Engineer: The target is an S1 motif domain-containing protein from Streptomyces, possibly just one domain of it.

Its sequence is: MTFSDHQELDVTVVAVAPVGARVEVGGVAGFIDQVMHASWWDESVAPPRIGDEIHVVVLDADREPPRMSALQRDIEIAQRLRGTRSV

The starting design, a 93-residue minibinder, is: GEDKELIIKISLSFKSKSGKDVDITLELNKVSDDKYEIKGNLKQGDKERTREYEINSEELAELFGPSSEEDVEEYALRAFLKMLYKMIKLALQ

The predicted pose of the binder on its target:
């Protein structure tokens, strides 16, 4: 399985730390930095927990592991970018 | 009993837009070659918030994989700066 920039997918949290969360889907890893999750910006939002299923967007597929965002704003930007690419 | 090495300490004092005194203290300490500690304190008027956590090589290997080239010290420095940014942002709200 390979990812593309701006791709949306659902991933499962497999490891957590203060700096972020490792996630997986289909045997392929990803990383969500702490600032790319709503819990960094909003204290009422719980940080990721192991086993959580999170909807994300790929920010940088060329990184190891690929970097992802769970922020709604980043998801919306990716949706617009995929739409403009079809033109 | 670990002898921690202070790497960076930042102390900021200013007044918020509402005139409240704001005091921020943030430390990055080296606990060992493989372990760093971040300790933060934010005072805003009568409110005080404290946060501390650790970054270590075992944790980074779990997050990025055993072949990761992430340097523990460099990652700790980046985390320190992210925490500073968050504390300033909270103080300005």
């Amino acid at each position: 399985m390979t990812f593309s920039d701006h791709q949306e997918l659902d991933v499962t949290v497999v490891a957590v730390a203060p700096v972020g969360a490792r996630v997986e889907v289909g045997g392929v890893a990803g990383f969500i930095d702490q600032v790319m999750h709503a819990s960094w910006w909003d204290e009422s939002v719980a940080p990721p927990r192991i086993g959580d299923e999170i909807h994300v967007v790929v920010l940088d597929a060329d990184r190891e592991p690929p970097r992802m965002s769970a922020l709604q704003r980043d998801i919306e930007i990716a949706q617009r970018l995929r739409g403009t690419r079809s033109v | 009993g670990e002898d921690k090495e202070l790497i960076i300490k930042i102390s900021l004092s200013f007044k918020s837009k509402s005139g409240k005194d704001v005091d921020i203290t943030l430390e990055l300490n080296k606990v060992s070659d493989d372990k760093y500690e971040i300790k933060g304190n934010l005072k805003q008027g009568d409110k005080e918030r404290t946060r501390e956590y650790e970054i270590n090589s075992e944790e980074l290997a779990e997050l990025f994989g055993p072949s990761s080239e992430e340097d523990v010290e460099e990652y700790a420095l980046r985390a320190f700066l992210k925490m500073l940014y968050k504390m300033i942002k909270l103080a300005l709200q």

Where does it sit?

Analyst: It covers a largely nonpolar target patch including Ala17, Pro18, Val19 and Phe31, with charged Asp33 and Arg67 and aromatic Trp40 and Trp41 nearby. All structures and binding effects here are computed, and none is measured. Each mutant is compared with the working design, the best binder so far.

Engineer: What does E59D+L63V do?

Analyst: In the binder's first helix, Glu59 rests on target Ala17, while Leu63 contacts target Ala15, Ala17, Ala21 and Phe31 and makes a backbone hydrogen bond to Arg22. The pair is predicted to diminish binding. No reliable pose emerges; shortening both side chains may loosen the helix's fit.

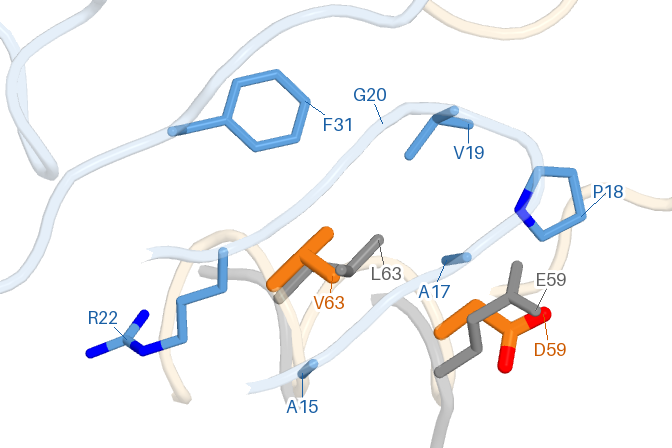
E59D+L63V near target Ala17, Arg22 and Phe31, with old side chains gray, new ones orange and target residues blue. In every panel, a dashed line is a polar contact in that particular model; a bond that most other predictions lack is treated as absent in the text.

Engineer: And E52I+F64L?

Analyst: Binder Glu52, on strand four, has no steady contact, and Phe64, in the first helix, lies against target Phe31, Pro65 and Arg67. This mutant is also predicted to diminish binding. Its placement is uncertain, but leucine may lack the reach to span those residues.

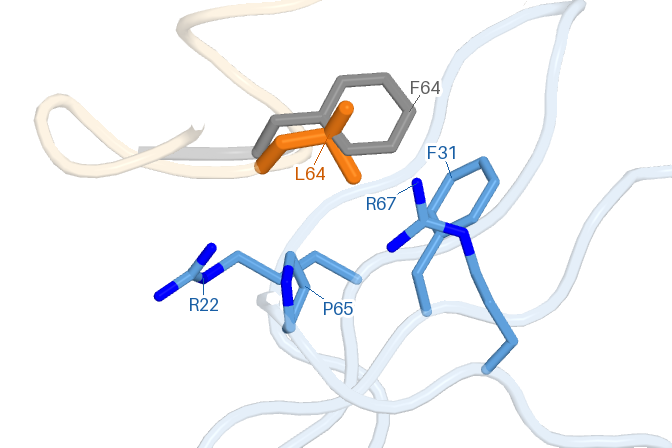
F64L beside target Phe31, Pro65 and Arg67.

Engineer: What about R51K+A61E?

Analyst: Neither binder residue, Arg51 on strand four or Ala61 in the first helix, steadily touches the target. Changing them is predicted to diminish binding. The complex cannot be modelled confidently, and the contacts offer no explanation.

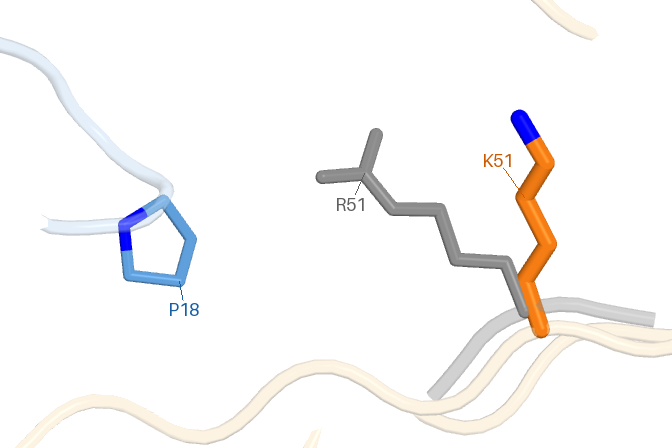
R51K overlaid on the starting pose, near target Pro18.

Engineer: How does F64H+Y75I fare?

Analyst: It alters the binder's ring against target Phe31, along with second-helix Tyr75, which touches target Val19. The prediction is sharply diminished binding, with no dependable pose. Polar histidine may suit the greasy surface poorly, though the isoleucine could contribute.

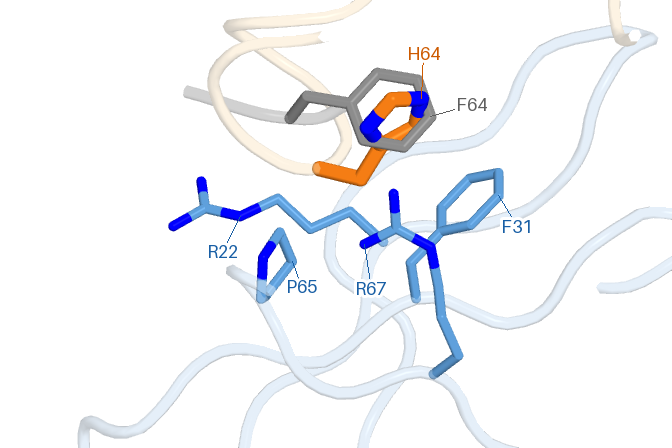
F64H with target Phe31, Pro65 and Arg67.

Engineer: Suppose the substitutions are S68D+Y75E.

Analyst: Binder Ser68 is a loop residue without a steady partner, and Tyr75 leans on target Val19. Predicted binding is essentially unchanged, so the working design stays. Neither new residue holds a contact. Binder Glu70 loses its salt bridge to target Arg67, while binder Lys82 picks up target Gln34. The tyrosine seems dispensable in this pose.

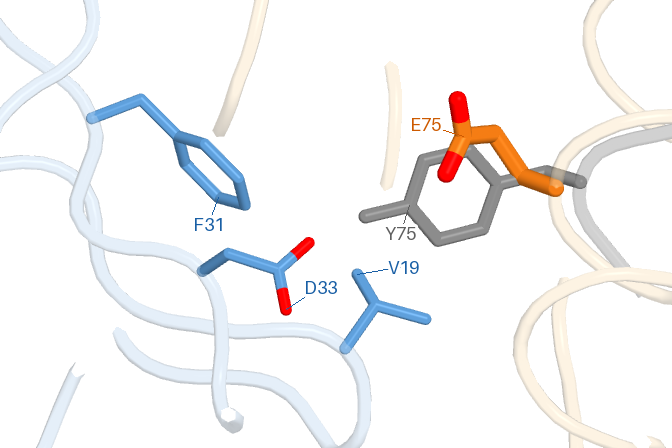
Y75E near target Val19, Phe31 and Asp33.

Engineer: What happens with E70Y+A79W?

Analyst: Binder Glu70 pairs with target Arg67 from a loop, and Ala79, in the binder's second helix, makes no lasting contact. These substitutions are predicted to diminish binding. No clear pose results, perhaps because the charge pair is gone or tryptophan is too bulky.

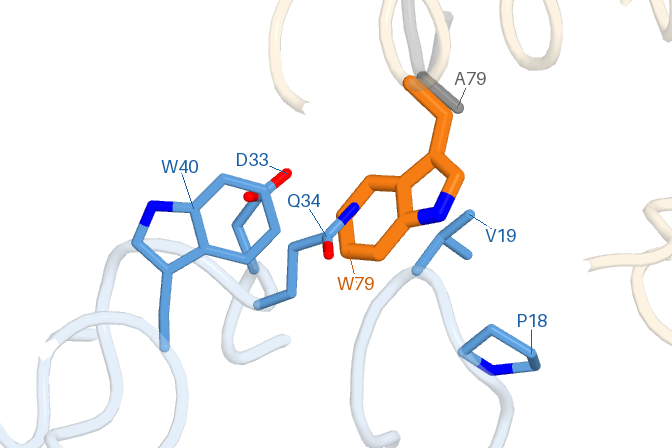
A79W overlaid on the starting pose, near target Val19, Asp33 and Trp40.

Engineer: And L63F+K82R?

Analyst: Binder Leu63 sits among the target's alanines and Phe31. Lys82, in the binder's second helix, forms a salt bridge with target Asp33 and touches Val35 and Trp40. Enlarging both is predicted to diminish binding greatly. Crowding is plausible, but there is no trustworthy pose to confirm it.

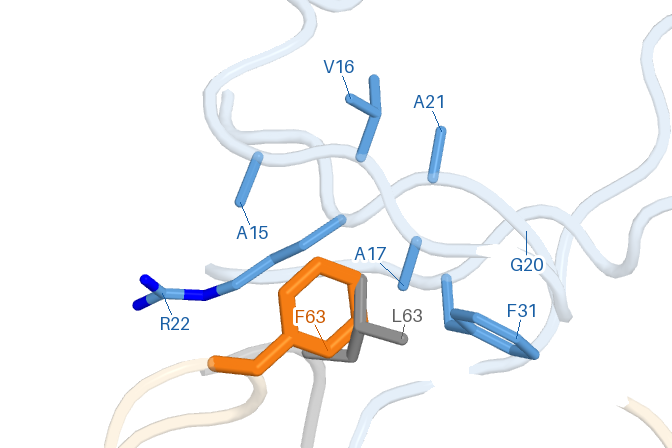
L63F among target Ala15, Ala17, Ala21 and Phe31.

Engineer: What comes of L60Y+Y75W?

Analyst: Binder Leu60, in the first helix, only grazes target Val19, on which binder Tyr75 rests. Binding is predicted to diminish steeply, and the pose is unresolved. The larger side chains may not fit around the valine.

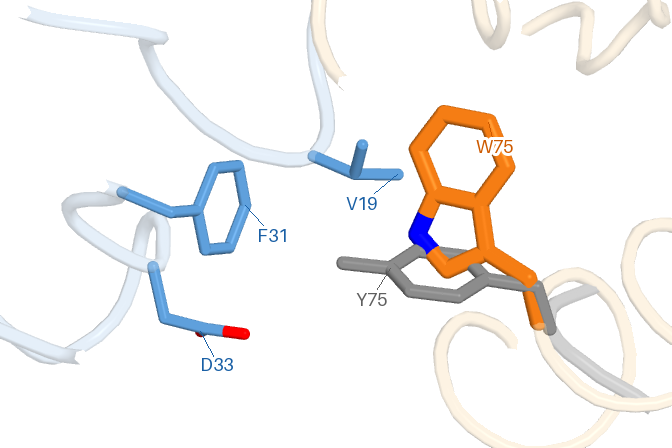
Y75W overlaid on the starting pose, beside target Val19, Phe31 and Asp33.

Engineer: How about Y53L+A79I?

Analyst: Binder Tyr53, on strand four, lies against target Pro18, and binder Ala79 has no steady partner. This mutant is predicted to boost binding greatly and becomes the working design. The pose shifts, putting Leu53 on target Val19 and Ile79 on target Asp33 and Val35. Binder Arg51 now hydrogen-bonds to the backbone of target Trp40, binder Tyr75 reaches target Asp33, and binder Arg78 nears the like-charged target Arg63. Binder Leu63 leaves target Ala15, and binder Lys82 leaves target Val35 and Trp40. Medium-sized aliphatic side chains may let the surfaces nest better, but neither substitution can be credited alone.

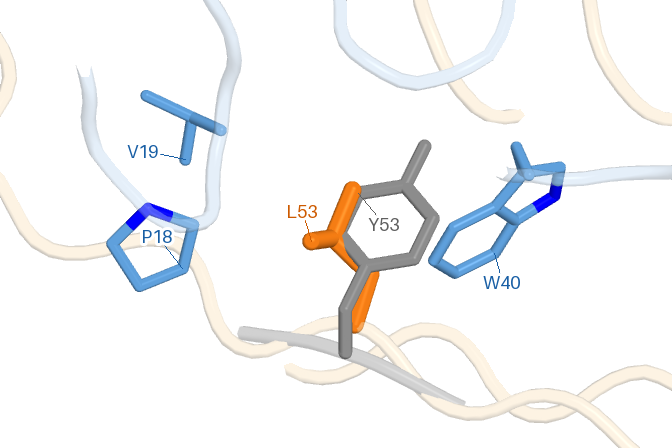
Y53L near target Pro18, Val19 and Trp40, with the earlier binder overlaid on the mutant's pose.

Engineer: From there, what does F64M+L90V do?

Analyst: Binder Phe64 still meets target Phe31, Pro65 and Arg67, while second-helix Leu90 has no steady contact. Predicted binding holds about level, and the mutant is not kept. Met64 retains those partners and adds a backbone hydrogen bond to target Arg22, while binder Leu63 gains packing against target Ala15 and Arg22. A long, flexible nonpolar chain can apparently replace the ring.

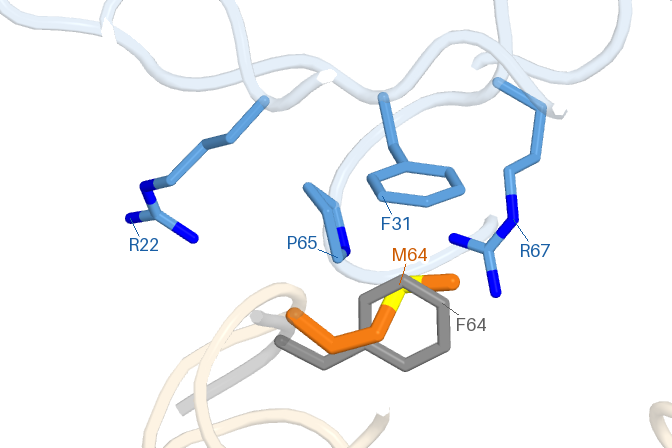
F64M beside target Arg22, Phe31, Pro65 and Arg67.

Engineer: And E59Q+Y85F?

Analyst: Binder Glu59 now touches target Ala17 and Val19, and second-helix Tyr85 has no steady contact in this pose. The pair is predicted to diminish binding severely. Gln59 moves to target Pro18, and binder Ser68 loses a hydrogen bond to the backbone of target Glu64. These modest changes hardly explain so large an effect.

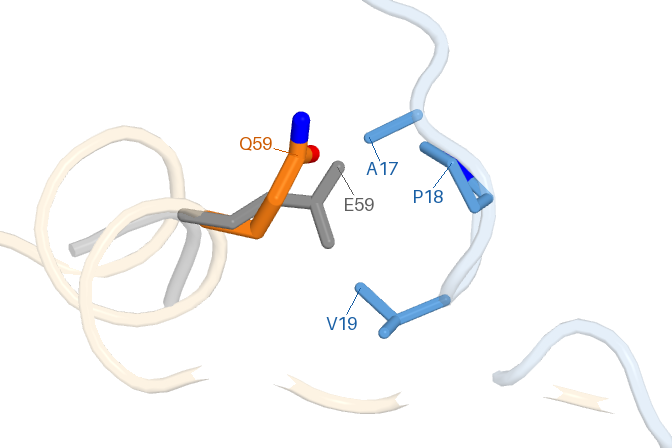
E59Q with target Ala17, Pro18 and Val19.

Engineer: What is expected of L60K+R78E?

Analyst: Binder Leu60 brushes target Val19, and Arg78, in the binder's second helix, sits near target Arg63. Predicted binding is greatly diminished, with no convincing pose. Reversing the charge looks helpful on paper, so the cost may lie in lysine disturbing the packing at position 60, though the pair cannot settle that.

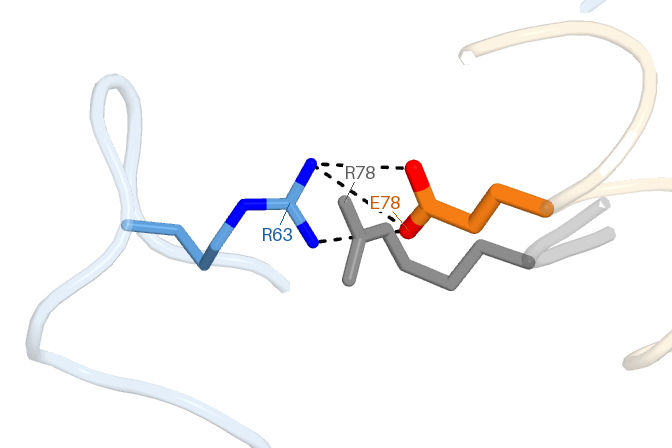
R78E beside target Arg63.

Engineer: What about E52K+M83S?

Analyst: Binder Glu52 skims target Trp40, while Met83, in the binder's second helix, presses against target Val35 and Trp40. This mutant is predicted to diminish binding heavily. Lys52 stays marginal, and Ser83 only just reaches target Val35 and Trp41. Losing methionine's hydrophobic packing is the likelier cause.

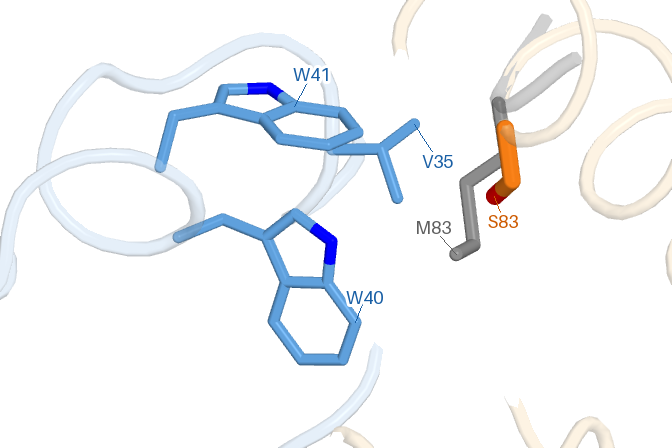
M83S near target Val35, Trp40 and Trp41.

Engineer: How does R49K+E70W compare?

Analyst: Binder Arg49, on strand four, lightly touches target Trp41, and binder Glu70 now forms salt bridges with target Arg63 and Arg67. Binding is predicted to diminish sharply. The placement is unreliable, but tryptophan, like tyrosine earlier, removes a negative charge that those arginines probably favor.

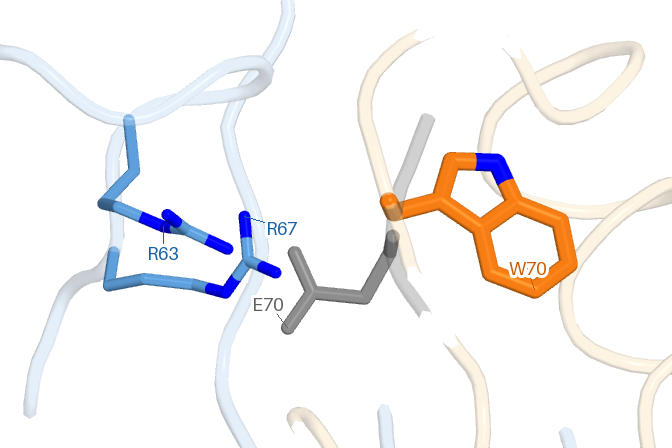
E70W with target Arg63 and Arg67.

Engineer: And L60V+Y75H?

Analyst: Binder Leu60 is at the edge of target Val19. Binder Tyr75 lies against target Val19 and Asp33, hydrogen-bonding to the latter. Together the substitutions are predicted to diminish binding greatly, leaving no settled pose. Histidine may fall short of Asp33, and valine may pack less well within the binder.

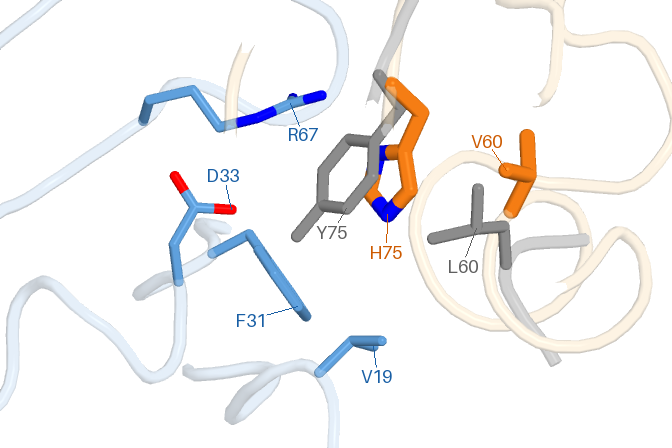
L60V+Y75H overlaid on the working design's pose, near target Val19, Phe31 and Asp33.

Engineer: What does E52I+K89N do?

Analyst: Binder Glu52 has only its glancing contact with target Trp40, and Lys89, in the binder's second helix, lies near target Arg73. The pair is predicted to boost binding, and both substitutions join the working design. Ile52 still scarcely reaches Trp40, Asn89 has no steady contact, and binder Ser68 gains packing against target Glu64. Relief of repulsion between positive charges may explain it, although neither substitution appears alone.

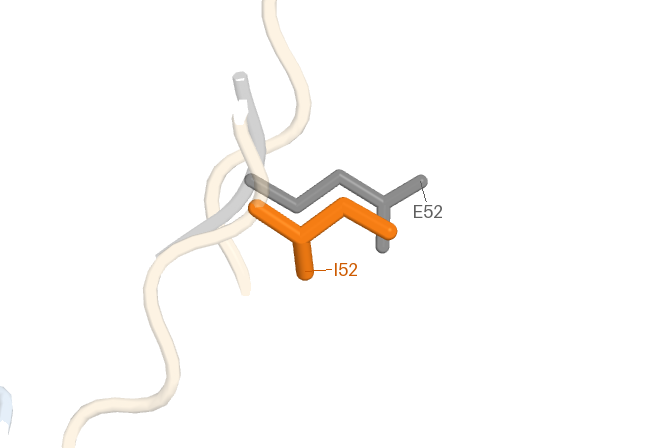
E52I, with no target residue close enough to draw.

Engineer: How about E62T+Y75E?

Analyst: Binder Glu62, in the first helix, has no steady partner now. Binder Tyr75 contacts target Val19 and Asp33, hydrogen-bonding to the valine's backbone and to the aspartate. This mutant is predicted to diminish binding severely. Thr62 stays unengaged, while Glu75 forms salt bridges with target Arg63 and Arg67. Binder Glu59 and Arg78 gain packing against target Pro18 and Arg63 respectively, but binder Ser68 loses its packing against target Glu64, Glu70 its bridge to target Arg67, and Ile79 its contact with target Asp33. Y75E is tolerated in the starting pose, so the shift probably gives the tyrosine a larger role.

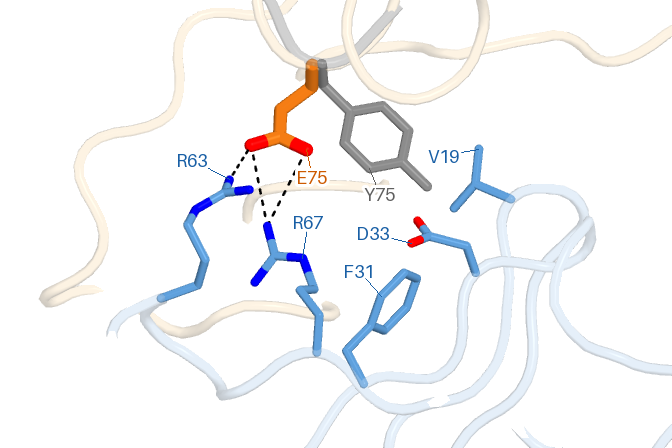
Y75E among target Val19, Asp33, Arg63 and Arg67.

Engineer: And R51K+L63V?

Analyst: Binder Arg51 lies on target Trp40, hydrogen-bonds to its backbone and pairs with target Glu43. Binder Leu63 touches target Ala17 and Phe31, with a backbone hydrogen bond to Arg22. Predicted binding barely moves, and the working design stays. Lys51 keeps only the Trp40 packing, Val63 keeps Phe31 and Arg22, and binder Glu59 gains target Pro18. The earlier losses with these substitutions may therefore reflect their partners or the earlier pose.

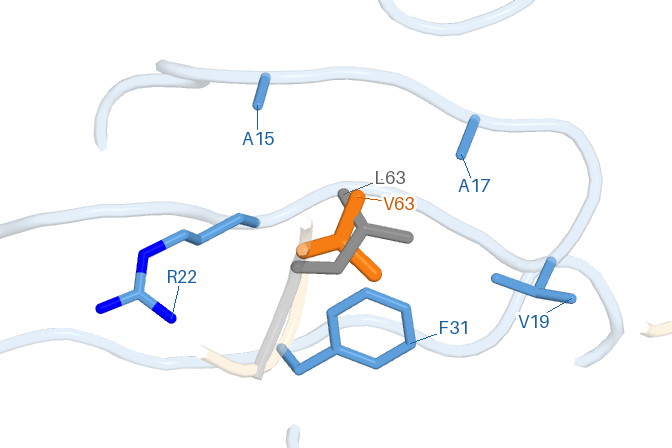
L63V beside target Ala17, Arg22 and Phe31.

Engineer: Which design is best overall?

Analyst: The one carrying E52I+Y53L+A79I+K89N. These substitutions are predicted to boost binding greatly over the start, with a confidently modelled interface.

Its sequence is: GEDKELIIKISLSFKSKSGKDVDITLELNKVSDDKYEIKGNLKQGDKERTRILEINSEELAELFGPSSEEDVEEYALRIFLKMLYKMINLALQ

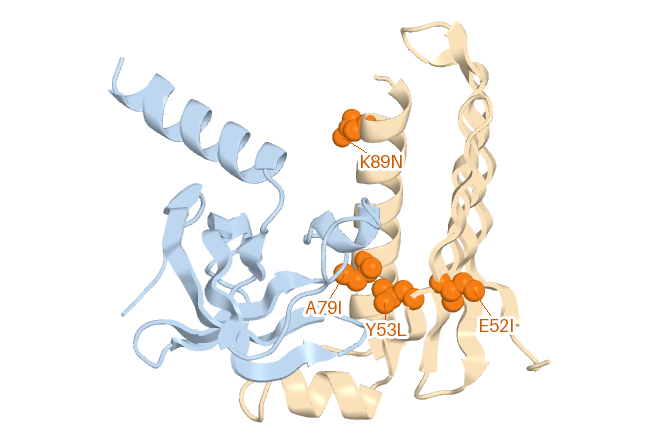
The final complex, with the target pale blue, the binder pale orange and side chains that differ from the start as orange spheres.

Engineer: So what does this target want from a binder?

Analyst: The predictions favor fitted nonpolar packing: binder Leu53 and Ile55 on target Val19, Leu63 and Phe64 on target Phe31, Ile79 and Met83 on target Val35, and Met87 on target Trp41. In the shifted pose, valine appears acceptable at binder position 63, methionine at 64 and lysine at 51.

They also favor matched polar groups: binder Tyr75 hydrogen-bonding to target Val19 and Asp33, an acid at binder position 70 facing target Arg63 and Arg67, and binder Lys82 and Lys86 pairing with target Asp33 and Asp74. A neutral residue at binder position 89 may help.

Because the substitutions come in pairs, the cautions are inferences. On the binder, the predictions argue against replacing Glu59 or Leu60, placing aromatics at 63, 70 or 79, using leucine or histidine at 64, shrinking Met83 to serine, or giving up Tyr75 once it reaches target Asp33.